Client: My target is a mobile element protein from Hyphomicrobiales, possibly just one domain of it: MPTSSCYGLSPTNEEERIYLESLIREDFERCHPDDTFDDLKRRASFSKEDKGLLRDWMAVAARRAAADPARTSRLTTAA

The starting binder is a nanobody: EVQLVESGGGVVQPGGSLRLSCVASRIISNFVIAAWYRQTPGNQRDWLATIYKSGALYYADSVKGRFTVSRDNAKNTVYLQMNSLRPEDTALYYCRDFRYDYWGQGTLVTVSS

Structure prediction before any mutation:
């Protein structure tokens, strides 16, 4: 995976979005046993409450991505 | 380093109430998503409730109507108000800040007569 601007939480492409979602999908679904993250995303287009939930989970994902040593190490240690 | 400290546990009779607190130290910003879990020996942690920065609140069916989650941003604290406690609520209670991948030591709640 090439280095991206994900240090700054800039999900400008689909690949970065998929990565960010993978960081939190399981945690969301454990907290919402009758729901899925994909369904949350679908509802966010027409539900203000669900848009807020999605925003909060993506902020968590961004925080985890910024703390991810594997992605940070690639920027500092060059392969 | 970030520390999550649960407190407020104790021994209470059935029908009683307790309020648990979760304080996140050394965090620059308030909780984005926080949740409460509980665990009995030999079992995995059970999710109980979630509170979002957006204001949304979600509860497991087993505690709906009895437990209320809230937060105080000035104190960077999340609370779990537990009412109408039952013996099956006896457990070690944990809070979680989903920004971080670790658990605190929990606070023990014992419901017995």
């Amino acid at each position: 995976m090439p280095t991206s601007s994900c240090y700054g939480l800039s999900p400008t492409n689909e690949e970065e979005r998929i990565y960010l979602e993978s960081l939190i999908r399981e945690d969301f679904e454990r907290c919402h046993p009758d729901d899925t993250f994909d369904d949350l995303k679908r509802r966010a287009s027409f539900s203000k409450e669900d848009k807020g939930l999605l925003r909060d989970w993506m902020a968590v994902a961004a925080r985890r991505a910024a703390a991810d040593p594997a992605r940070t190490s690639r920027l500092t240690t060059a392969a | 380093e970030v520390q999550l400290v649960e407190s407020g546990g104790g021994v209470v009779q059935p029908g009683g109430s307790l309020r648990l607190s979760c304080v996140a130290s050394r965090i620059i910003s308030n909780f984005v998503i926080a949740a409460w879990y509980r665990q009995t020996p030999g079992n995995q942690r059970d999710w109980l409730a979630t509170i979002y920065k957006s204001g949304a609140l979600y509860y497991a069916d087993s505690v709906k109507g009895r437990f209320t989650v809230s937060r105080d941003n000035a104190k960077n604290t999340v609370y779990l108000q537990m009412n109408s406690l039952r013996p099956e609520d006896t457990a070690l209670y944990y809070c979680r800040d989903f920004r971080y991948d670790y658990w605190g030591q929990g606070t023990l709640v014992t419901v017995s007569s």

How does it sit?

Consultant: It lies against a mostly helical surface. Numbering each chain sequentially, binder V32 and I33 in CDR1 rest on target D56 and V60, while Y52 in CDR2 hydrogen-bonds to target H32 and W57. In CDR3, F98 nestles among target D27, C31, W57 and V60, and R96 forms a salt bridge with target D27. Framework W47 covers target C31 and P33. All structures and outcomes here are model predictions, untested by experiment.

Client: What does D101N do in CDR3?

Consultant: Predicted affinity rises. The aspartate only grazes target R64, whereas asparagine hydrogen-bonds to it, and binder Y58 gains a hydrogen bond to target E49. The neutral amide may suit a spot that also has target D27 nearby. This variant becomes the parent, the best design so far and the base for further mutations.

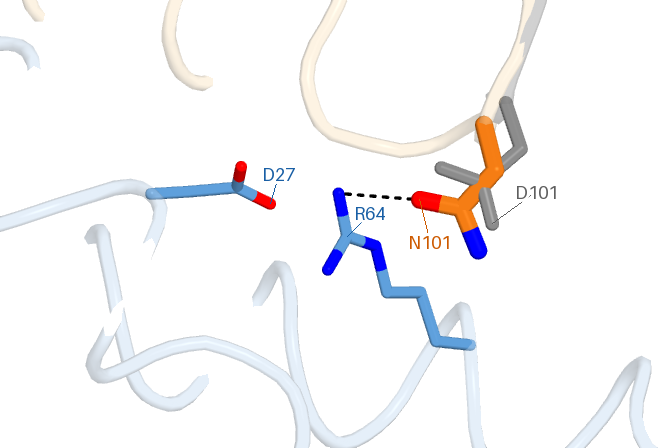
D101N near target D27 and R64, with the old side chain gray, the new one orange and target residues blue. The close-ups each come from a single predicted structure, whose polar contacts are dashed; some don't hold up in repeat predictions, and the text doesn't count them.

Client: What about Y52M with F98H?

Consultant: The pair comes out far behind in the prediction, with no reliable binding pose. Methionine cannot reproduce tyrosine's hydrogen bonds to target H32 and W57, and histidine is smaller and more polar than the phenylalanine lying against target W57 and V60. Either could be responsible.

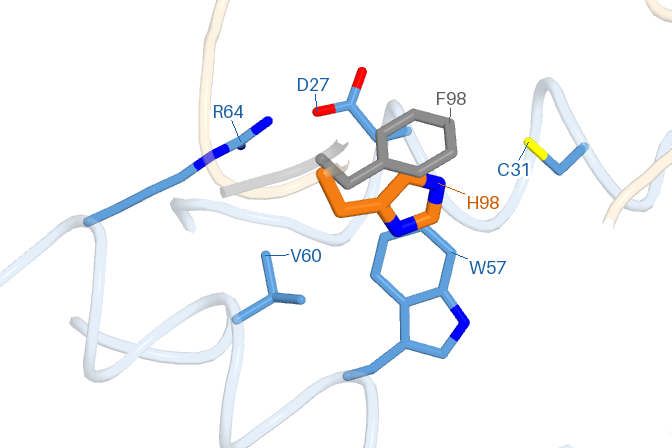
F98H overlaid on the parent's pose, with target C31, W57 and V60.

Client: And Y100L in CDR3?

Consultant: Predicted affinity falls sharply. In this parent, Y100 hydrogen-bonds to target R63, while leucine makes no lasting contact. Binder V32 also loses target V60, and Y58 its bond to target E49, so the cost may reflect a wider shift in the interface.

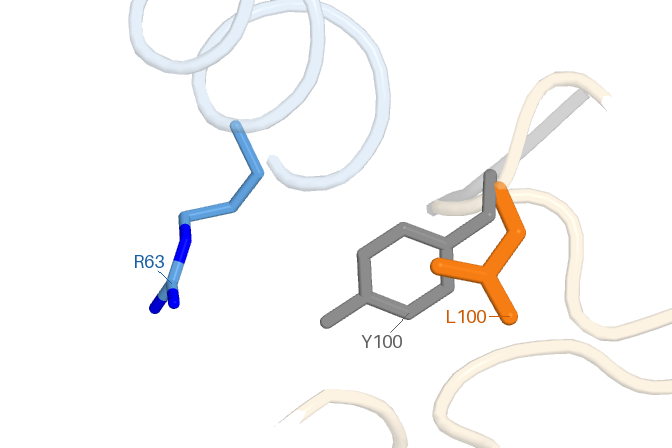
Y100L beside target R63.

Client: How does I33G fare in CDR1?

Consultant: It comes out far behind in the prediction. Isoleucine packs against target D56, W57 and V60, and with glycine the model cannot place the binder confidently. Removing the side chain probably leaves a gap over a hydrophobic patch and loosens the loop.

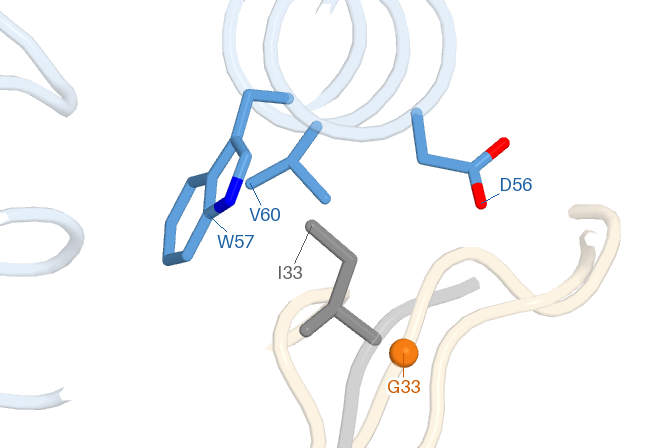
I33G overlaid on the parent's pose, with target D56, W57 and V60.

Client: Suppose we combine Y58H and F98L.

Consultant: Predicted affinity drops steeply, and the pose becomes uncertain. Binder Y58 lies on target H32 and L53 and reaches E49, which may be too much for the shorter histidine. Leucine keeps position 98 hydrophobic but lacks a flat ring to set against the target. Their effects cannot be separated.

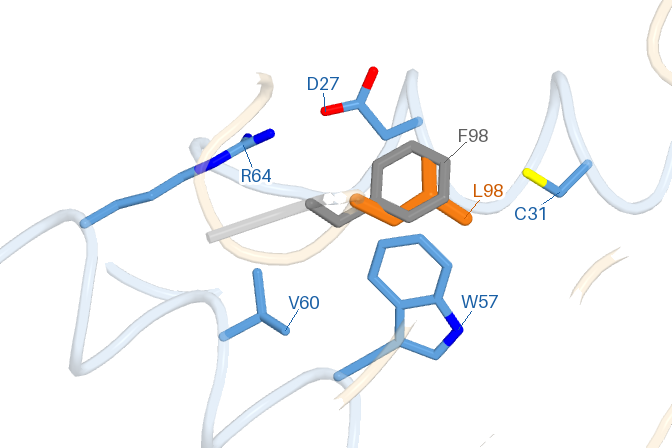
F98L overlaid on the parent's pose, with target C31, W57 and V60.

Client: What happens with Y52F?

Consultant: This variant lands far behind the parent in the prediction, without a dependable pose. Phenylalanine keeps the ring that packs against target H32, L53, D56 and W57, and lacks only the hydroxyl. That points to the hydrogen bonds with target H32 and W57 as an anchor.

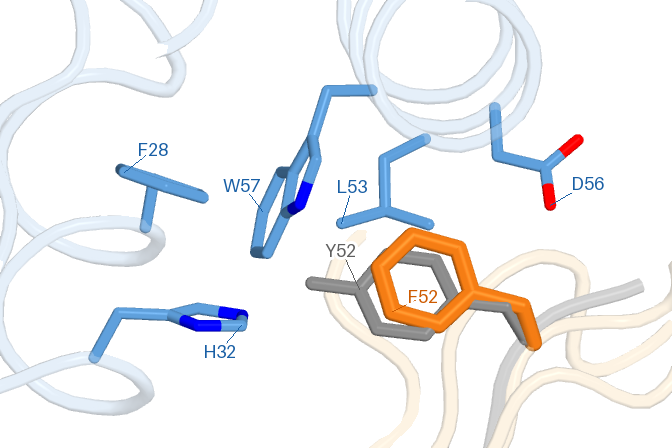
Y52F overlaid on the parent's pose, with target H32, L53, D56 and W57.

Client: And A56E in CDR2?

Consultant: There is a large fall in predicted affinity. The alanine just brushes target E49 and L53, and no convincing pose emerges with glutamate. A longer, negative side chain may crowd this spot or be repelled by target E49.

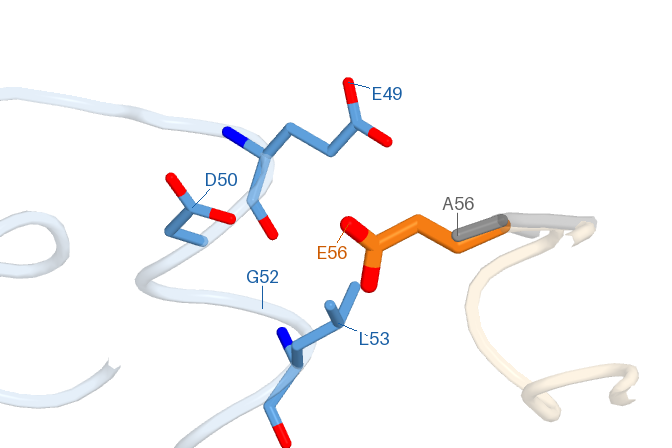
A56E overlaid on the parent's pose, with target E49, D50 and L53.

Client: How about V32I plus F98D?

Consultant: Together they come out far behind in the prediction, and the binder has no settled placement. Isoleucine adds a little bulk where valine meets target D56 and V60. Aspartate puts a negative charge where phenylalanine touches target D27 and hydrophobic side chains. It is the likelier culprit, though the pair cannot establish that.

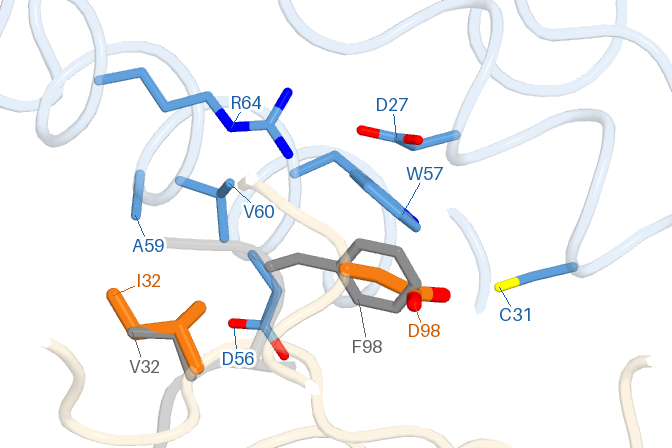
F98D and V32I overlaid on the parent's pose, with target D27, D56, W57 and V60.

Client: What does S54Q do in CDR2?

Consultant: Predicted affinity is about unchanged. Glutamine rests on target G52 as serine does, but the backbone hydrogen bond to target D56 goes, as does binder Y58's bond to target E49. Neither seems essential. The parent keeps its serine.

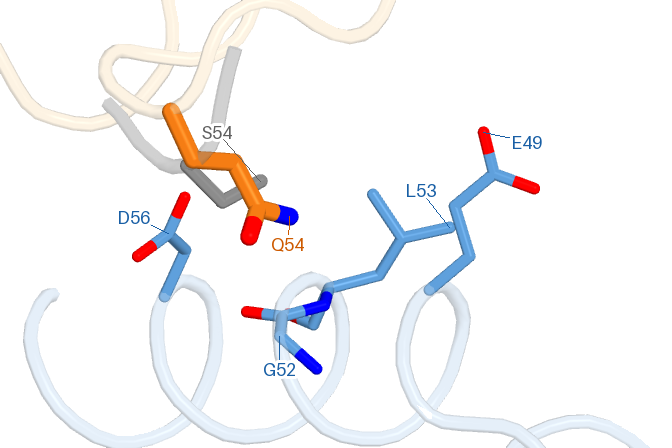
S54Q near target G52 and D56.

Client: And R96W?

Consultant: It comes out behind in the prediction. Arginine pairs with target D27, though it also sits near the like charges of target R30 and R64. Tryptophan makes no consistent contact. The lost salt bridge may contribute, but the bulky ring could simply fit poorly.

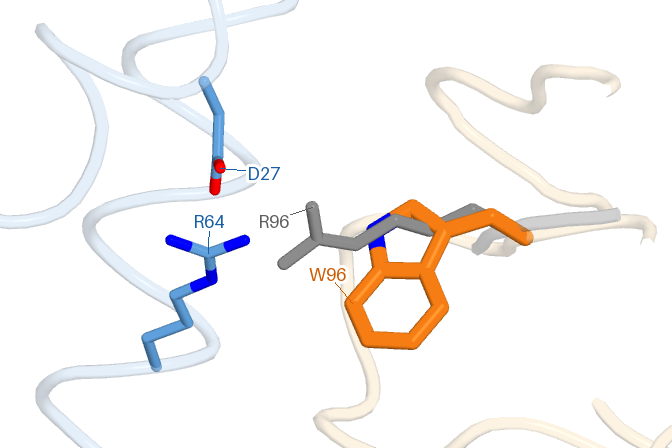
R96W near target D27 and R64.

Client: What of Y52W with Y58K?

Consultant: Predicted affinity falls a long way, with no trustworthy pose. Tryptophan is larger than Y52 and lacks its hydroxyl, while lysine removes the ring lying on target H32 and L53. The Y52F result suggests that changing position 52 could suffice, but lysine's share is unknown.

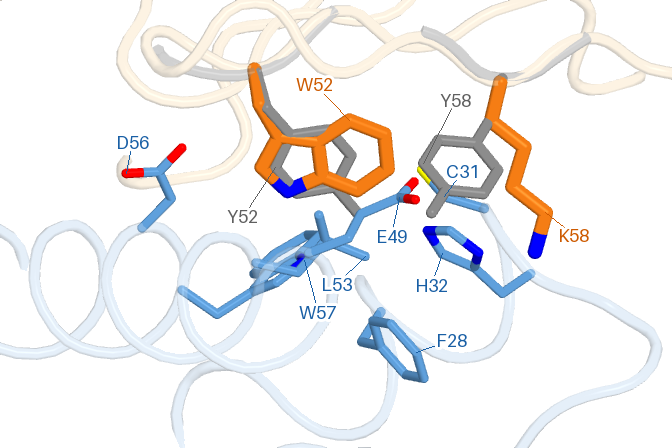
Y52W and Y58K overlaid on the parent's pose, with target H32, E49, L53 and W57.

Client: How does V32N compare?

Consultant: The prediction puts it behind the parent. Valine packs against target D56 and V60, whereas asparagine only skims them and A59. Binder R99 picks up target V60, and Y58 loses its bond to target E49. A polar amide seems to fit this edge less snugly than valine.

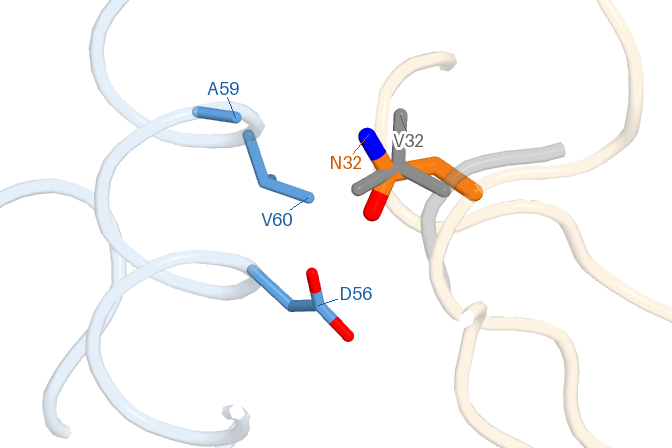
V32N near target D56, A59 and V60.

Client: What about K53S and Y58W, both in CDR2?

Consultant: This pair comes out ahead in the prediction. Serine keeps the backbone hydrogen bond to target D56 and adds one through its short side chain. Tryptophan still covers target H32 and L53, trading the bond to E49 for one to H32. Target V60 also gains contact with binder R99 and loses it with V32. Either mutation could supply the gain, and both enter the parent.

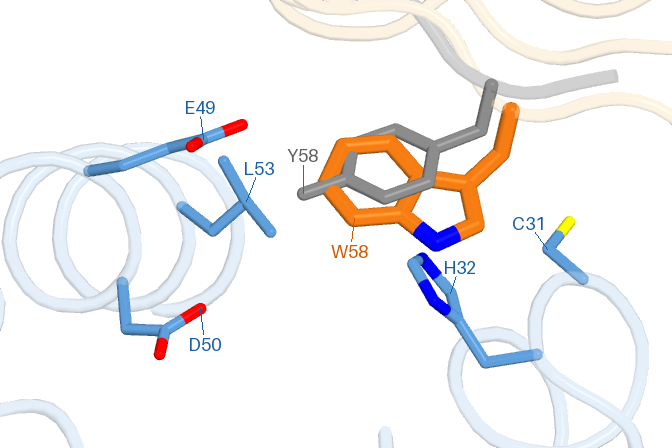
Y58W near target H32, E49 and L53.

Client: And R96L together with Y100L?

Consultant: Predicted affinity holds roughly level. The salt bridge to target D27 and Y100's packing on target R63 both vanish, and neither leucine makes a stable contact. That is surprising, since Y100L alone is so costly in the earlier parent. The new background, or relief of repulsion from target R64, might compensate, but the contacts leave this unresolved. Neither mutation is kept.

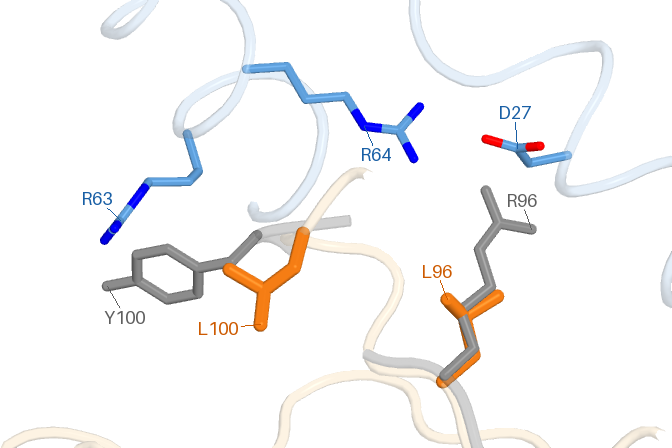
R96L and Y100L near target D27, R63 and R64.

Client: What comes of L57A with R99Y?

Consultant: Predicted affinity rises. Binder position 57 has no regular target contact before or after. At 99, tyrosine keeps arginine's packing on target V60 and R63 and extends it to A59, while binder T50 now meets target C31. A neutral ring plausibly suits this surface better than a positive charge beside target R63, although alanine could help indirectly. Both are carried forward.

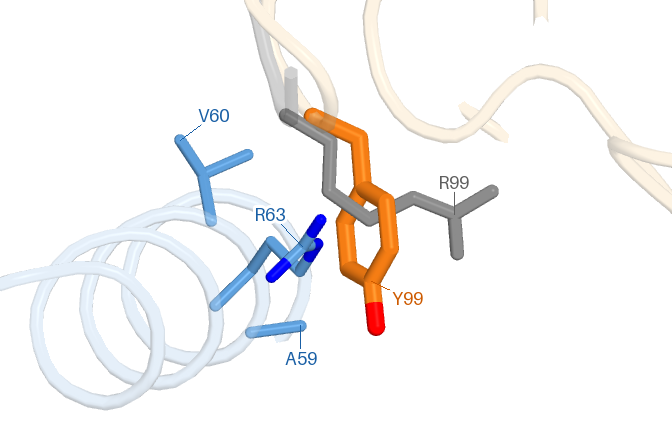
R99Y near target A59, V60 and R63.

Client: What if we revert with W58Y?

Consultant: The prediction has it about even with the parent. Tyrosine packs on target H32 and L53 too, hydrogen-bonding to E49 instead of H32. Binder A56 gains packing on target E49, while binder D61 approaches the like charge of target D34. Either large ring appears to serve, and tryptophan stays.

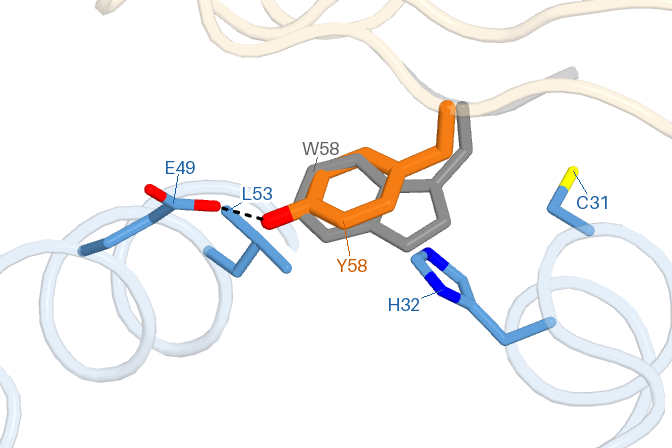
W58Y near target H32, E49 and L53.

Client: And F98Y?

Consultant: Predicted affinity barely moves. Tyrosine retains the packing on target D27, C31, W57 and V60 and the backbone hydrogen bond to R64. Binder Y37 and W47 gain contact with target R30, without evident benefit. The site seems to tolerate the hydroxyl, and the parent keeps phenylalanine.

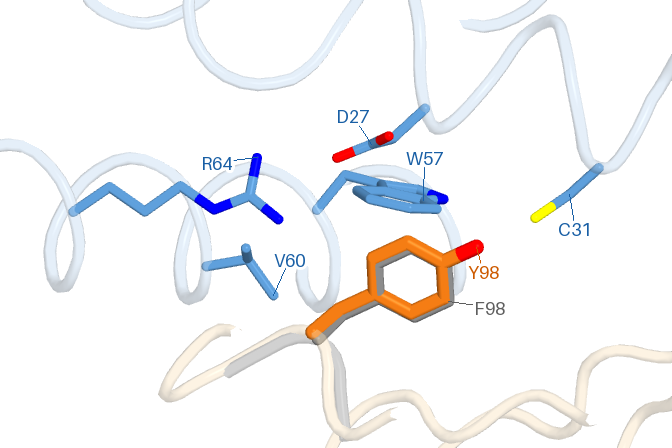
F98Y among target D27, C31, W57, V60 and R64.

Client: Which design is best overall?

Consultant: The one carrying K53S, L57A, Y58W, R99Y and D101N. It comes out far ahead of the start in the prediction, with a confidently modelled interface.

Its sequence is: EVQLVESGGGVVQPGGSLRLSCVASRIISNFVIAAWYRQTPGNQRDWLATIYSSGAAWYADSVKGRFTVSRDNAKNTVYLQMNSLRPEDTALYYCRDFYYNYWGQGTLVTVSS

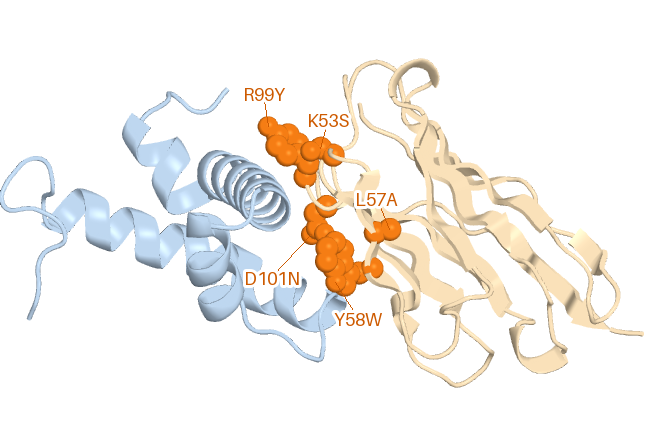
The final complex, with the target pale blue, the binder pale orange and side chains that differ from the start as orange spheres.

Client: So what does this target want from a binder?

Consultant: The predictions favor tyrosine at binder position 52, bonding to target H32 and W57, with hydrophobic I33 and V32 against the helix bearing target D56. They favor phenylalanine or tyrosine at 98, over target C31, W57 and V60, and tryptophan or tyrosine at 58, over target H32 and L53.

Around that core, they favor asparagine at 101, although its bond to target R64 is not a steady feature of the final design. S53 beside target D56 and Y99 along target A59, V60 and R63 also look favorable, though each is assessed only with a partner mutation. R96 and Y100 are reasonable to retain, but their value appears to depend on context.

They argue against removing the hydroxyl at binder position 52 or the side chain at 33, and against asparagine at 32, glutamate at 56 or tryptophan at 96. Smaller replacements at 98 also look risky, on the evidence of paired mutations alone.